User: The target is an aminotransferase from Xanthomonadales.

Target sequence: MMALYWNGRPATLQDLAVPALRNDGHFTTFQLRERAVLGLDLHLQRLDEASRALFGIGLDPDRVRASLRAAVVETGVRDATVRITVVPSALDAQVPLGLLVALSPPAEPGVGPLRLRSFVFQRDTPTIKHVGTFAQFQRQRLAREAGADDALFVDGQGEVVEGSVWNLGLWDGVTVAWPQADALRGTRERLLQAGLAALGVPQAVRPVMLAELDSGMAAFTCNARGQQLIGDVDGRALTVDPGLLALLDRALGTQPRTVVA

Starting nanobody, numbered sequentially along its chain: EVQLVESGGGLVQPGGSLRLSCAASGFTFRLEDMSWVRQAPGKGLEWVSYIFFRGSNTNYADSVKGRFTISRDNSKNTLYLQMNSLRAEDTASYYCARDFGSWGILDVWGQGTLVTVSS

Backbone model:
Amino acid sequence: MMALYWNGRPATLQDLAVPALRNDGHFTTFQLRERAVLGLDLHLQRLDEASRALFGIGLDPDRVRASLRAAVVETGVRDATVRITVVPSALDAQVPLGLLVALSPPAEPGVGPLRLRSFVFQRDTPTIKHVGTFAQFQRQRLAREAGADDALFVDGQGEVVEGSVWNLGLWDGVTVAWPQADALRGTRERLLQAGLAALGVPQAVRPVMLAELDSGMAAFTCNARGQQLIGDVDGRALTVDPGLLALLDRALGTQPRTVVA
Amino acid sequence: EVQLVESGGGLVQPGGSLRLSCAASGFTFRLEDMSWVRQAPGKGLEWVSYIFFRGSNTNYADSVKGRFTISRDNSKNTLYLQMNSLRAEDTASYYCARDFGSWGILDVWGQGTLVTVSS
């Protein structure tokens, strides 16, 4: 951990006890590169919407920008992984929502394809990126113990929902298909959707059956860290198409980056 | 107690090679993804390389691709970085870190080992 900032200032132990003991919050994660953030407005909008939905209290995007800027300027970092956690706090009656900005070293995804194990599971309150992440990490650990790399979630009907900490898309060589499910619409997914539209690449949002993930299909994961190809699900091989990653990188290249400081 | 201890740094001429090691203890190393990061004098942290827990999936920063190789030996709880064709701009303190890539958090890292590339 390079730095922890609470409400725009270096965090104390008392500040950190709030998110550590009150597991009633939500967050966003992104990469800071040359002090700029891809899709910053989408991250800020998600934090405000989740705060309104969970706590009945909006979260002013200018307050979040100021807290992030303070952390970046005071530490002097240019590149970092940023997590912003929002949690109710009674430490200051005039600041009912605490902001924890965590800076850690920058990161990128692995290059090689992932091996996935499927689980019948859906997150509680699935459209919010809340801190109730135990079940996601437990299933990731179970997948790794069983010789896979990560967990893919399906509903009781066998429809694909999301991964442990990522969204996914399918590629048939012409059209990108996105699973239609009660899941978080991740910021990277939204950016890729907008970028693919800007490139004129056809897209569909539809139910995706687990059985479709086979040798006739390519697929990828996406989250704030990046994209990775899916090579296998439950021992069934998929098509691994390196040109897909290049297409997704071009799509992201059409999307706005915002300088933070 | 969770610990990461880097070693293998030193002074090397441009074009030379070094191999960094990272000894891990206090956690289940074979189930954790790992990264190398570096910090040049007076500069911020730069991600260098990433490796999956099984060693089968890696990635590198563009500045080091083709010159550096990350690897791991899960039977010895050790992470490695082979650095070839070293350049002056590779001069930095190198840190190994446990990588929770899904959270975007490197939650444990070592004390670092200094690599100096100089004529």
């Amino acid at each position: 951990m390079m730095a922890l900032y609470w409400n725009g200032r270096p965090a104390t132990l008392q500040d950190l006890a709030v998110p550590a003991l009150r597991n009633d919050g939500h967050f966003t994660t992104f990469q800071l590169r040359e002090r700029a953030v891809l899709g910053l407005d989408l991250h800020l909008q998600r934090l405000d919407e989740a705060s309104r939905a969970l706590f009945g209290i909006g979260l002013d995007p200018d307050r979040v920008r100021a807290s992030l800027r303070a952390a970046v300027v005071e530490t002097g970092v240019r590149d970092a992984t940023v997590r912003i956690t929002v949690v109710p706090s009674a430490l200051d009656a005039q600041v009912p929502l605490g902001l924890l900005v965590a800076l850690s070293p920058p990161a990128e995804p692995g290059v090689g394809p992932l091996r996935l194990r499927s689980f019948v599971f859906q997150r509680d309150t699935p459209t919010i990126k809340h801190v109730g992440t135990f079940a996601q990490f437990q299933r990731q650990r179970l997948a790794r113990e069983a010789g896979a790399d990560d967990a893919l979630f399906v509903d009781g009907q066998g429809e694909v929902v999301e991964g442990s900490v990522w969204n996914l898309g399918l590629w048939d060589g012409v059209t990108v298909a996105w699973p239609q499910a009660d899941a978080l619409r991740g910021t990277r997914e939204r950016l890729l959707q907008a970028g693919l539209a800007a490139l004129g690449v056809p897209q569909a949002v539809r139910p995706v059956m687990l059985a479709e993930l086979d040798s006739g299909m390519a697929a990828f994961t996406c989250n704030a860290r990046g994209q990775q190809l899916i090579g296998d699900v439950d021992g069934r091989a998929l098509t691994v198409d390196p040109g897909l990653l290049a297409l997704l990188d071009r799509a992201l290249g059409t999307q706005p980056r915002t300088v933070v400081a | 107690e969770v610990q990461l201890v880097e070693s293998g740094g030193g002074l090397v001429q441009p074009g030379g090679s070094l191999r960094l090691s990272c000894a891990a203890s206090g956690f289940t190393f074979r189930l954790e993804d790992m990264s190398w990061v570096r910090q040049a004098p007076g500069k911020g942290l730069e991600w260098v390389s990433y490796i999956f827990f099984r060693g089968s999936n890696t990635n590198y920063a563009d500045s080091v691709k083709g010159r550096f190789t990350i690897s791991r030996d899960n039977s010895k709880n050790t992470l490695y970085l082979q650095m070839n064709s070293l350049r002056a701009e590779d001069t930095a303190s190198y840190y190994c870190a446990r990588d929770f890539g899904s959270w975007g958090i490197l939650d444990v890292w070592g004390q670092g080992t200094l690599v100096t590339v100089s004529s």

Expert: All structures and binding effects here are computed, not measured.

User: What does the first round, F53Y in the nanobody's CDR2, do?

Expert: It is predicted to be harmful. Phe53 rests against the target's Arg144 and Asp149, but with tyrosine no reliable binding pose emerges. The added hydroxyl may be hard to accommodate, though that is only an inference.

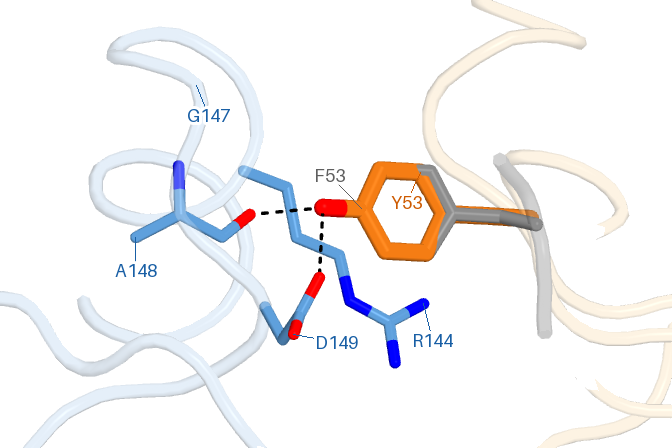
F53Y near target Arg144 and Asp149, with the old side chain gray, the new one orange and target residues blue. Each close-up shows one of several predicted models, with close polar atoms joined by dashes; a bond that most other predictions lack is treated as absent in the text.

User: And F100E, in CDR3?

Expert: This substitution is predicted to be harmless, with no gain either. Phe100 only grazes the target's Arg225, and glutamate finds no lasting partner, so little seems to be at stake. The parent sequence stays.

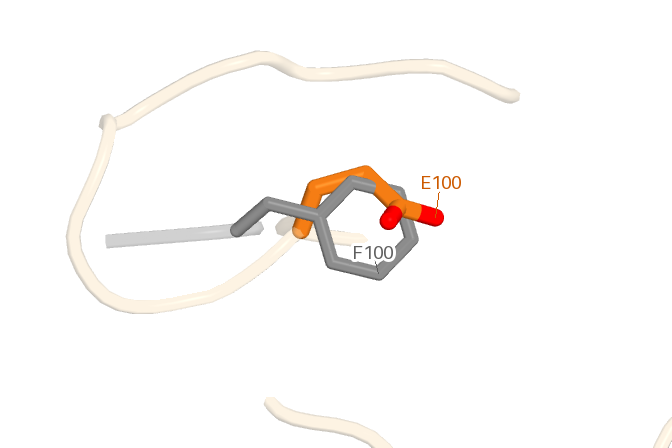
F100E, with no target residue close enough to draw.

User: What about W103Q, in the same loop?

Expert: Predicted binding hardly changes. Trp103 lies against the target's Thr133 and Phe137, and glutamine keeps the Phe137 contact, which may be enough here. The binder's Thr58 and Asn59 also let go of target Val111. Trp103 remains.

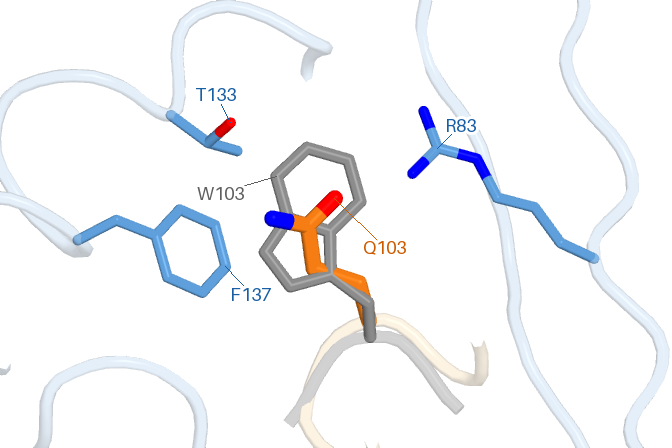
W103Q near target Arg83, Thr133 and Phe137.

User: How does R54Y fare in CDR2?

Expert: It is expected to reduce affinity. Arg54 forms a salt bridge with the target's Asp149 while lying against the like-charged Arg115. The tyrosine variant has no dependable pose, so the cause is uncertain, but a rigid ring may suit this charged patch poorly.

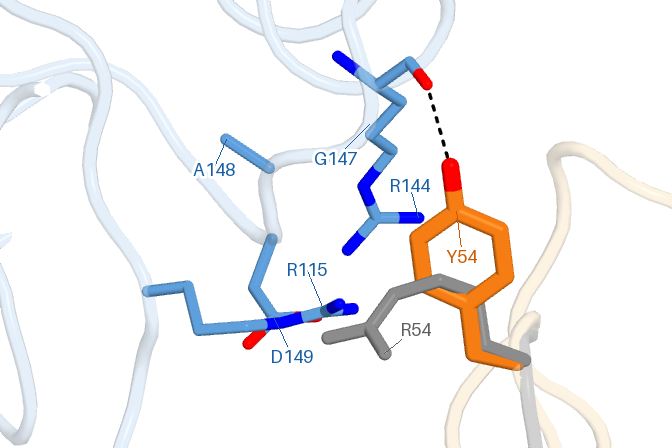
R54Y near target Arg115, Arg144 and Asp149.

User: What happens with S102W, in CDR3?

Expert: No real effect on affinity is expected. Ser102 touches the target's Val165, and tryptophan reaches Lys129 as well. There appears to be room for bulk but no reward for it, and serine stays.

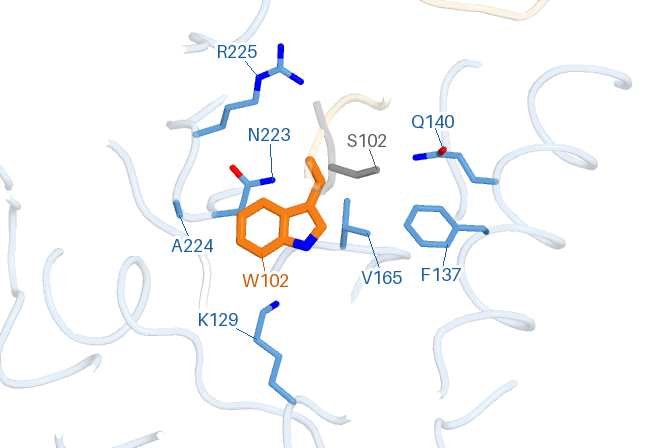
S102W near target Lys129, Val165 and Arg225.

User: And F53V?

Expert: The prediction is that it is harmless. Valine still meets the target's Arg144 but loses Asp149, and the backbone hydrogen bond from binder Gly104 to target Ser104 disappears. Position 53 seems to accept a smaller nonpolar group more readily than a longer, polar-tipped one. The parent sequence keeps Phe53.

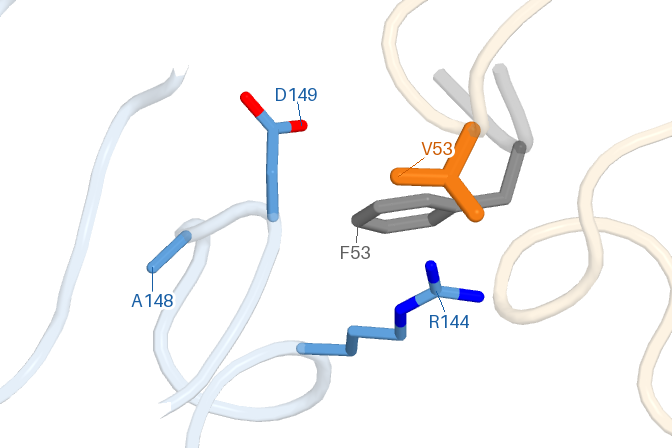
F53V near target Arg144, Ala148 and Asp149.

User: What does D99E do in CDR3?

Expert: It is predicted to strengthen binding. Both acids form a salt bridge with the target's Arg225, and glutamate's extra methylene may allow a more comfortable geometry. The contacts alone do not show why it helps, since binder Trp47 and Tyr50 lose packing along target Glu108 to Gly110. Glu99 enters the parent sequence.

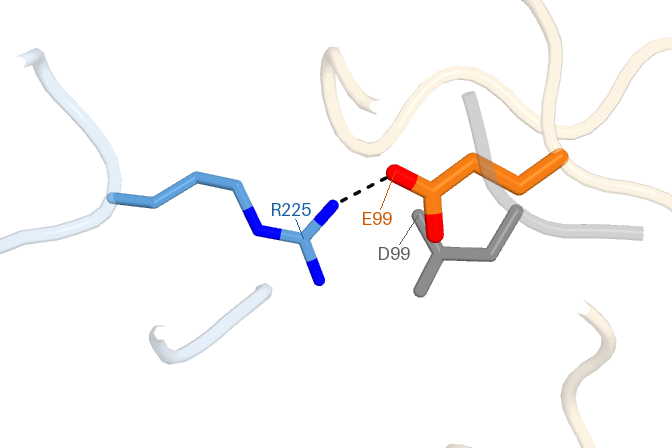
D99E beside target Arg225.

User: How about L31Y, in CDR1?

Expert: Binding is predicted to weaken. Leu31 nestles against the target's Arg144 and Glu145, and its backbone hydrogen-bonds to Arg144. Tyrosine yields no trustworthy pose, perhaps because its ring fits that helix surface less well than leucine does.

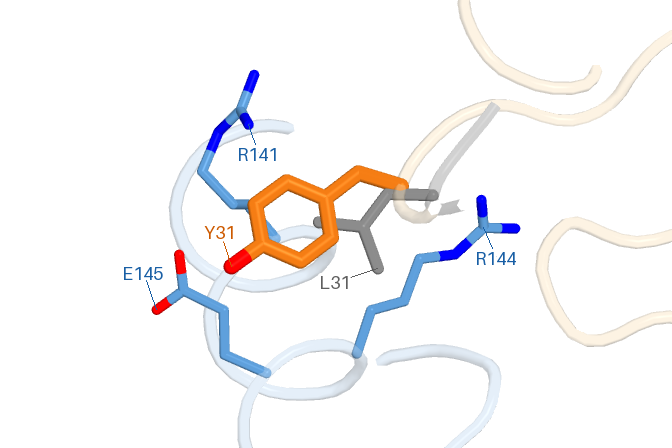
L31Y near target Arg141, Arg144 and Glu145.

User: And I105W, in CDR3?

Expert: This one is expected to enhance affinity. Ile105 only brushes the target's Met1, Arg83 and Ser104, whereas tryptophan settles onto Ala102 in a strand. The broad ring probably covers surface that isoleucine leaves open. Neighbors shift too: binder Phe52 gains target Leu114, while binder Trp103 leaves target Phe27 and Thr133. Trp105 is carried forward.

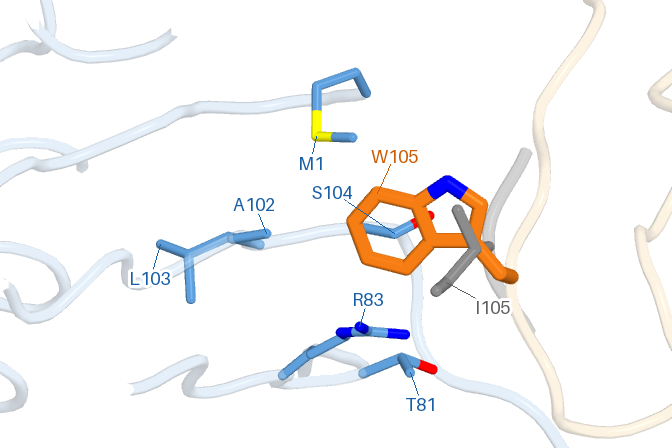
I105W near target Arg83, Ala102 and Ser104.

User: What comes of L31V?

Expert: It is predicted to be very harmful. Valine keeps the backbone hydrogen bond and the packing with target Arg144 and Glu145, so local contacts do not explain the drop. Farther away, binder Tyr50, Phe52 and Asn57 lose target Gly110, Leu114 and Gly112, respectively, while other contacts form. The shorter, beta-branched side chain may change how the nanobody sits.

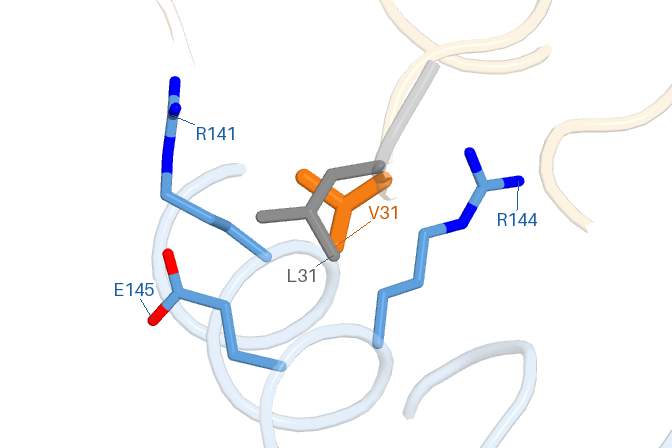
L31V near target Arg141, Arg144 and Glu145.

User: What about R54N?

Expert: The substitution is predicted to be helpful. Asparagine trades the salt bridge with target Asp149 for a hydrogen bond to the same residue, and no longer puts a positive charge beside target Arg115. Keeping the partner while shedding that repulsion plausibly contributes. Asn54 joins the parent sequence.

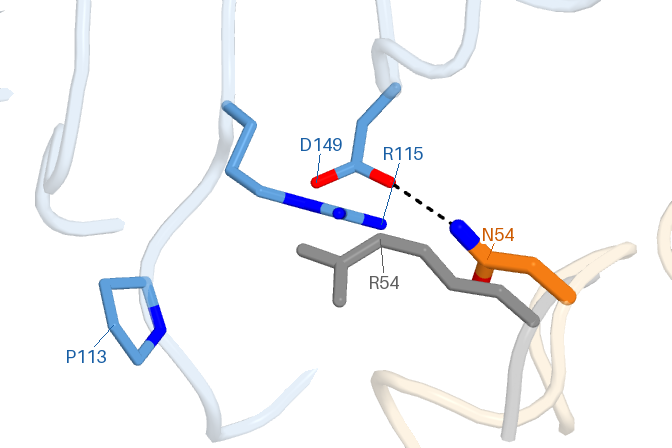
R54N near target Pro113, Arg115 and Asp149.

User: And N59G, also in CDR2?

Expert: A large loss of affinity is expected. Asn59 hydrogen-bonds to the backbone of target Pro109 and leans on Val111, while glycine holds no stable contact. The backbone hydrogen bond between binder Thr58 and target Val111 goes too, suggesting that Asn59 helps align CDR2 with this target loop.

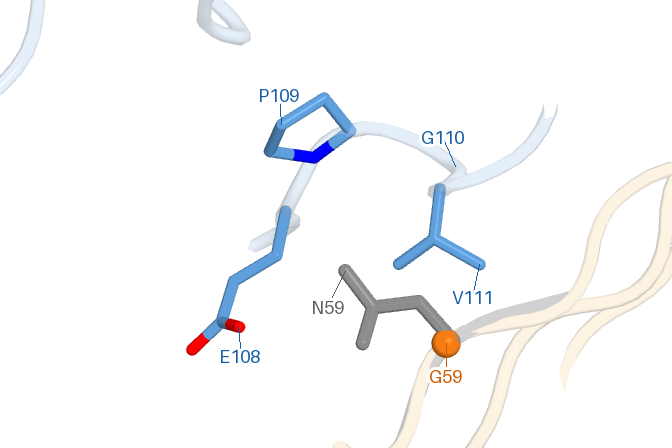
N59G beside the target loop from Glu108 to Val111.

User: How does F100L turn out?

Expert: It is predicted to weaken binding. In the current parent sequence, Phe100 packs against the target's Phe137, a contact leucine does not maintain. Binder Trp103 also loses target Thr81. Phe100 lacks that aromatic partner in the starting design, which may be why F100E costs nothing there.

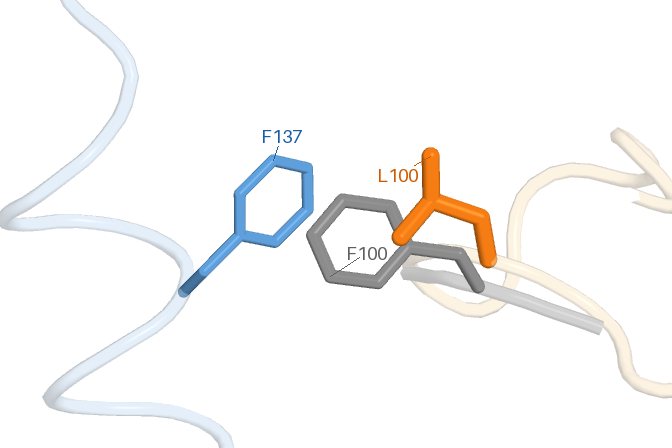
F100L beside target Phe137.

User: What about N59F?

Expert: Predicted binding weakens sharply. Phenylalanine touches the target's Glu108 but cannot replace the hydrogen bond to Pro109, and binder Thr58 again loses its backbone bond to target Val111. With both glycine and a large ring faring badly, the amide of Asn59 is probably what matters.

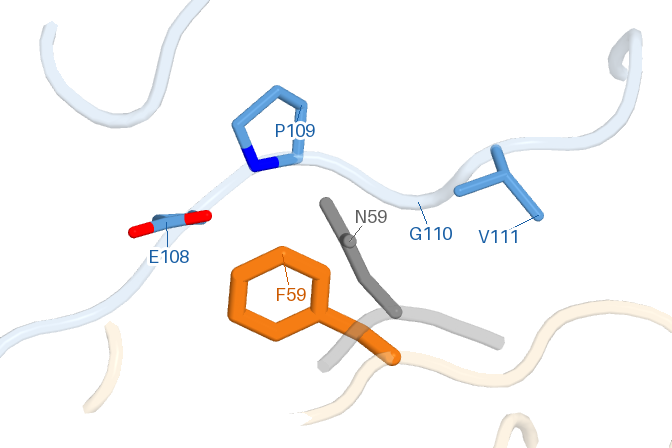
N59F beside the target loop from Glu108 to Val111.

User: And F52L, in CDR2?

Expert: Affinity is expected to rise. Phe52 contacts the target's Leu114 and Asp149, while leucine keeps only Asp149. The smaller side chain may let the surroundings settle: binder Trp47, Tyr50 and Glu99 gain packing on target Ala107, Pro109 and Arg225, respectively. Other contacts go, including a salt bridge from binder Glu32 to target Arg141, so the explanation is tentative. Leu52 is kept.

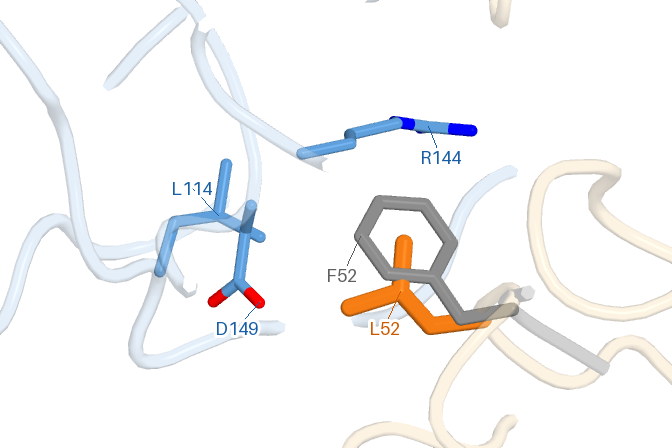
F52L near target Leu114, Arg144 and Asp149.

User: What does reversing the earlier substitution, with N54R, do?

Expert: It is predicted to be harmless, leaving binding about level. Arginine restores both the salt bridge to target Asp149 and the repulsion with Arg115. Binder Thr58 and Ser102 also gain backbone hydrogen bonds to target Val111 and Asn223, which may offset the cost. Asparagine's advantage thus seems to depend on context, here Leu52 in place of Phe52. Asn54 stays.

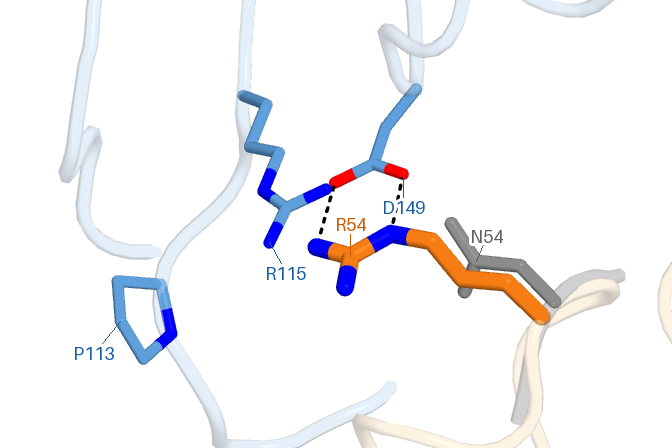
N54R near target Pro113, Arg115 and Asp149.

User: Which design is best overall?

Expert: The one combining D99E, I105W, R54N and F52L. It is predicted to bind far more strongly than the starting nanobody, with a confidently modelled interface.

Final sequence: EVQLVESGGGLVQPGGSLRLSCAASGFTFRLEDMSWVRQAPGKGLEWVSYILFNGSNTNYADSVKGRFTISRDNSKNTLYLQMNSLRAEDTASYYCAREFGSWGWLDVWGQGTLVTVSS

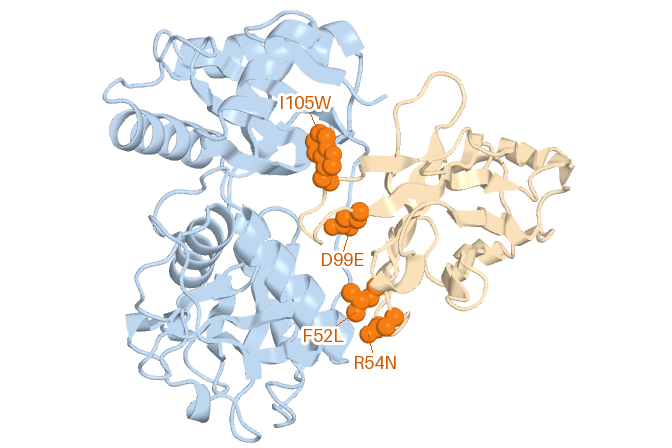
The final complex, with the target pale blue, the binder pale orange and side chains that differ from the start as orange spheres.

User: What does this target want from a binder?

Expert: The predictions favor Leu31 by the target's Arg144, which also forms a salt bridge with binder Asp33, and Asn59 hydrogen-bonding to the backbone of target Pro109. Around target Asp149, they favor leucine at binder position 52, a nonpolar side chain at 53, and a hydrogen-bond donor at 54, where asparagine does at least as well as arginine.

In CDR3, they favor Glu99 opposite target Arg225, Phe100 against target Phe137, and Trp105 across the target strand from Ala102 to Ser104. The binder's framework residues Leu45, Trp47 and Trp109 add nonpolar packing around target Pro105 and Pro106. Binder positions 102 and 103 look tolerant, though each is varied only in the starting design.

The predictions argue against tyrosine at binder positions 31, 53 and 54, against leucine at 100 once its ring has a partner, and most strongly against valine at 31 and glycine or phenylalanine at 59.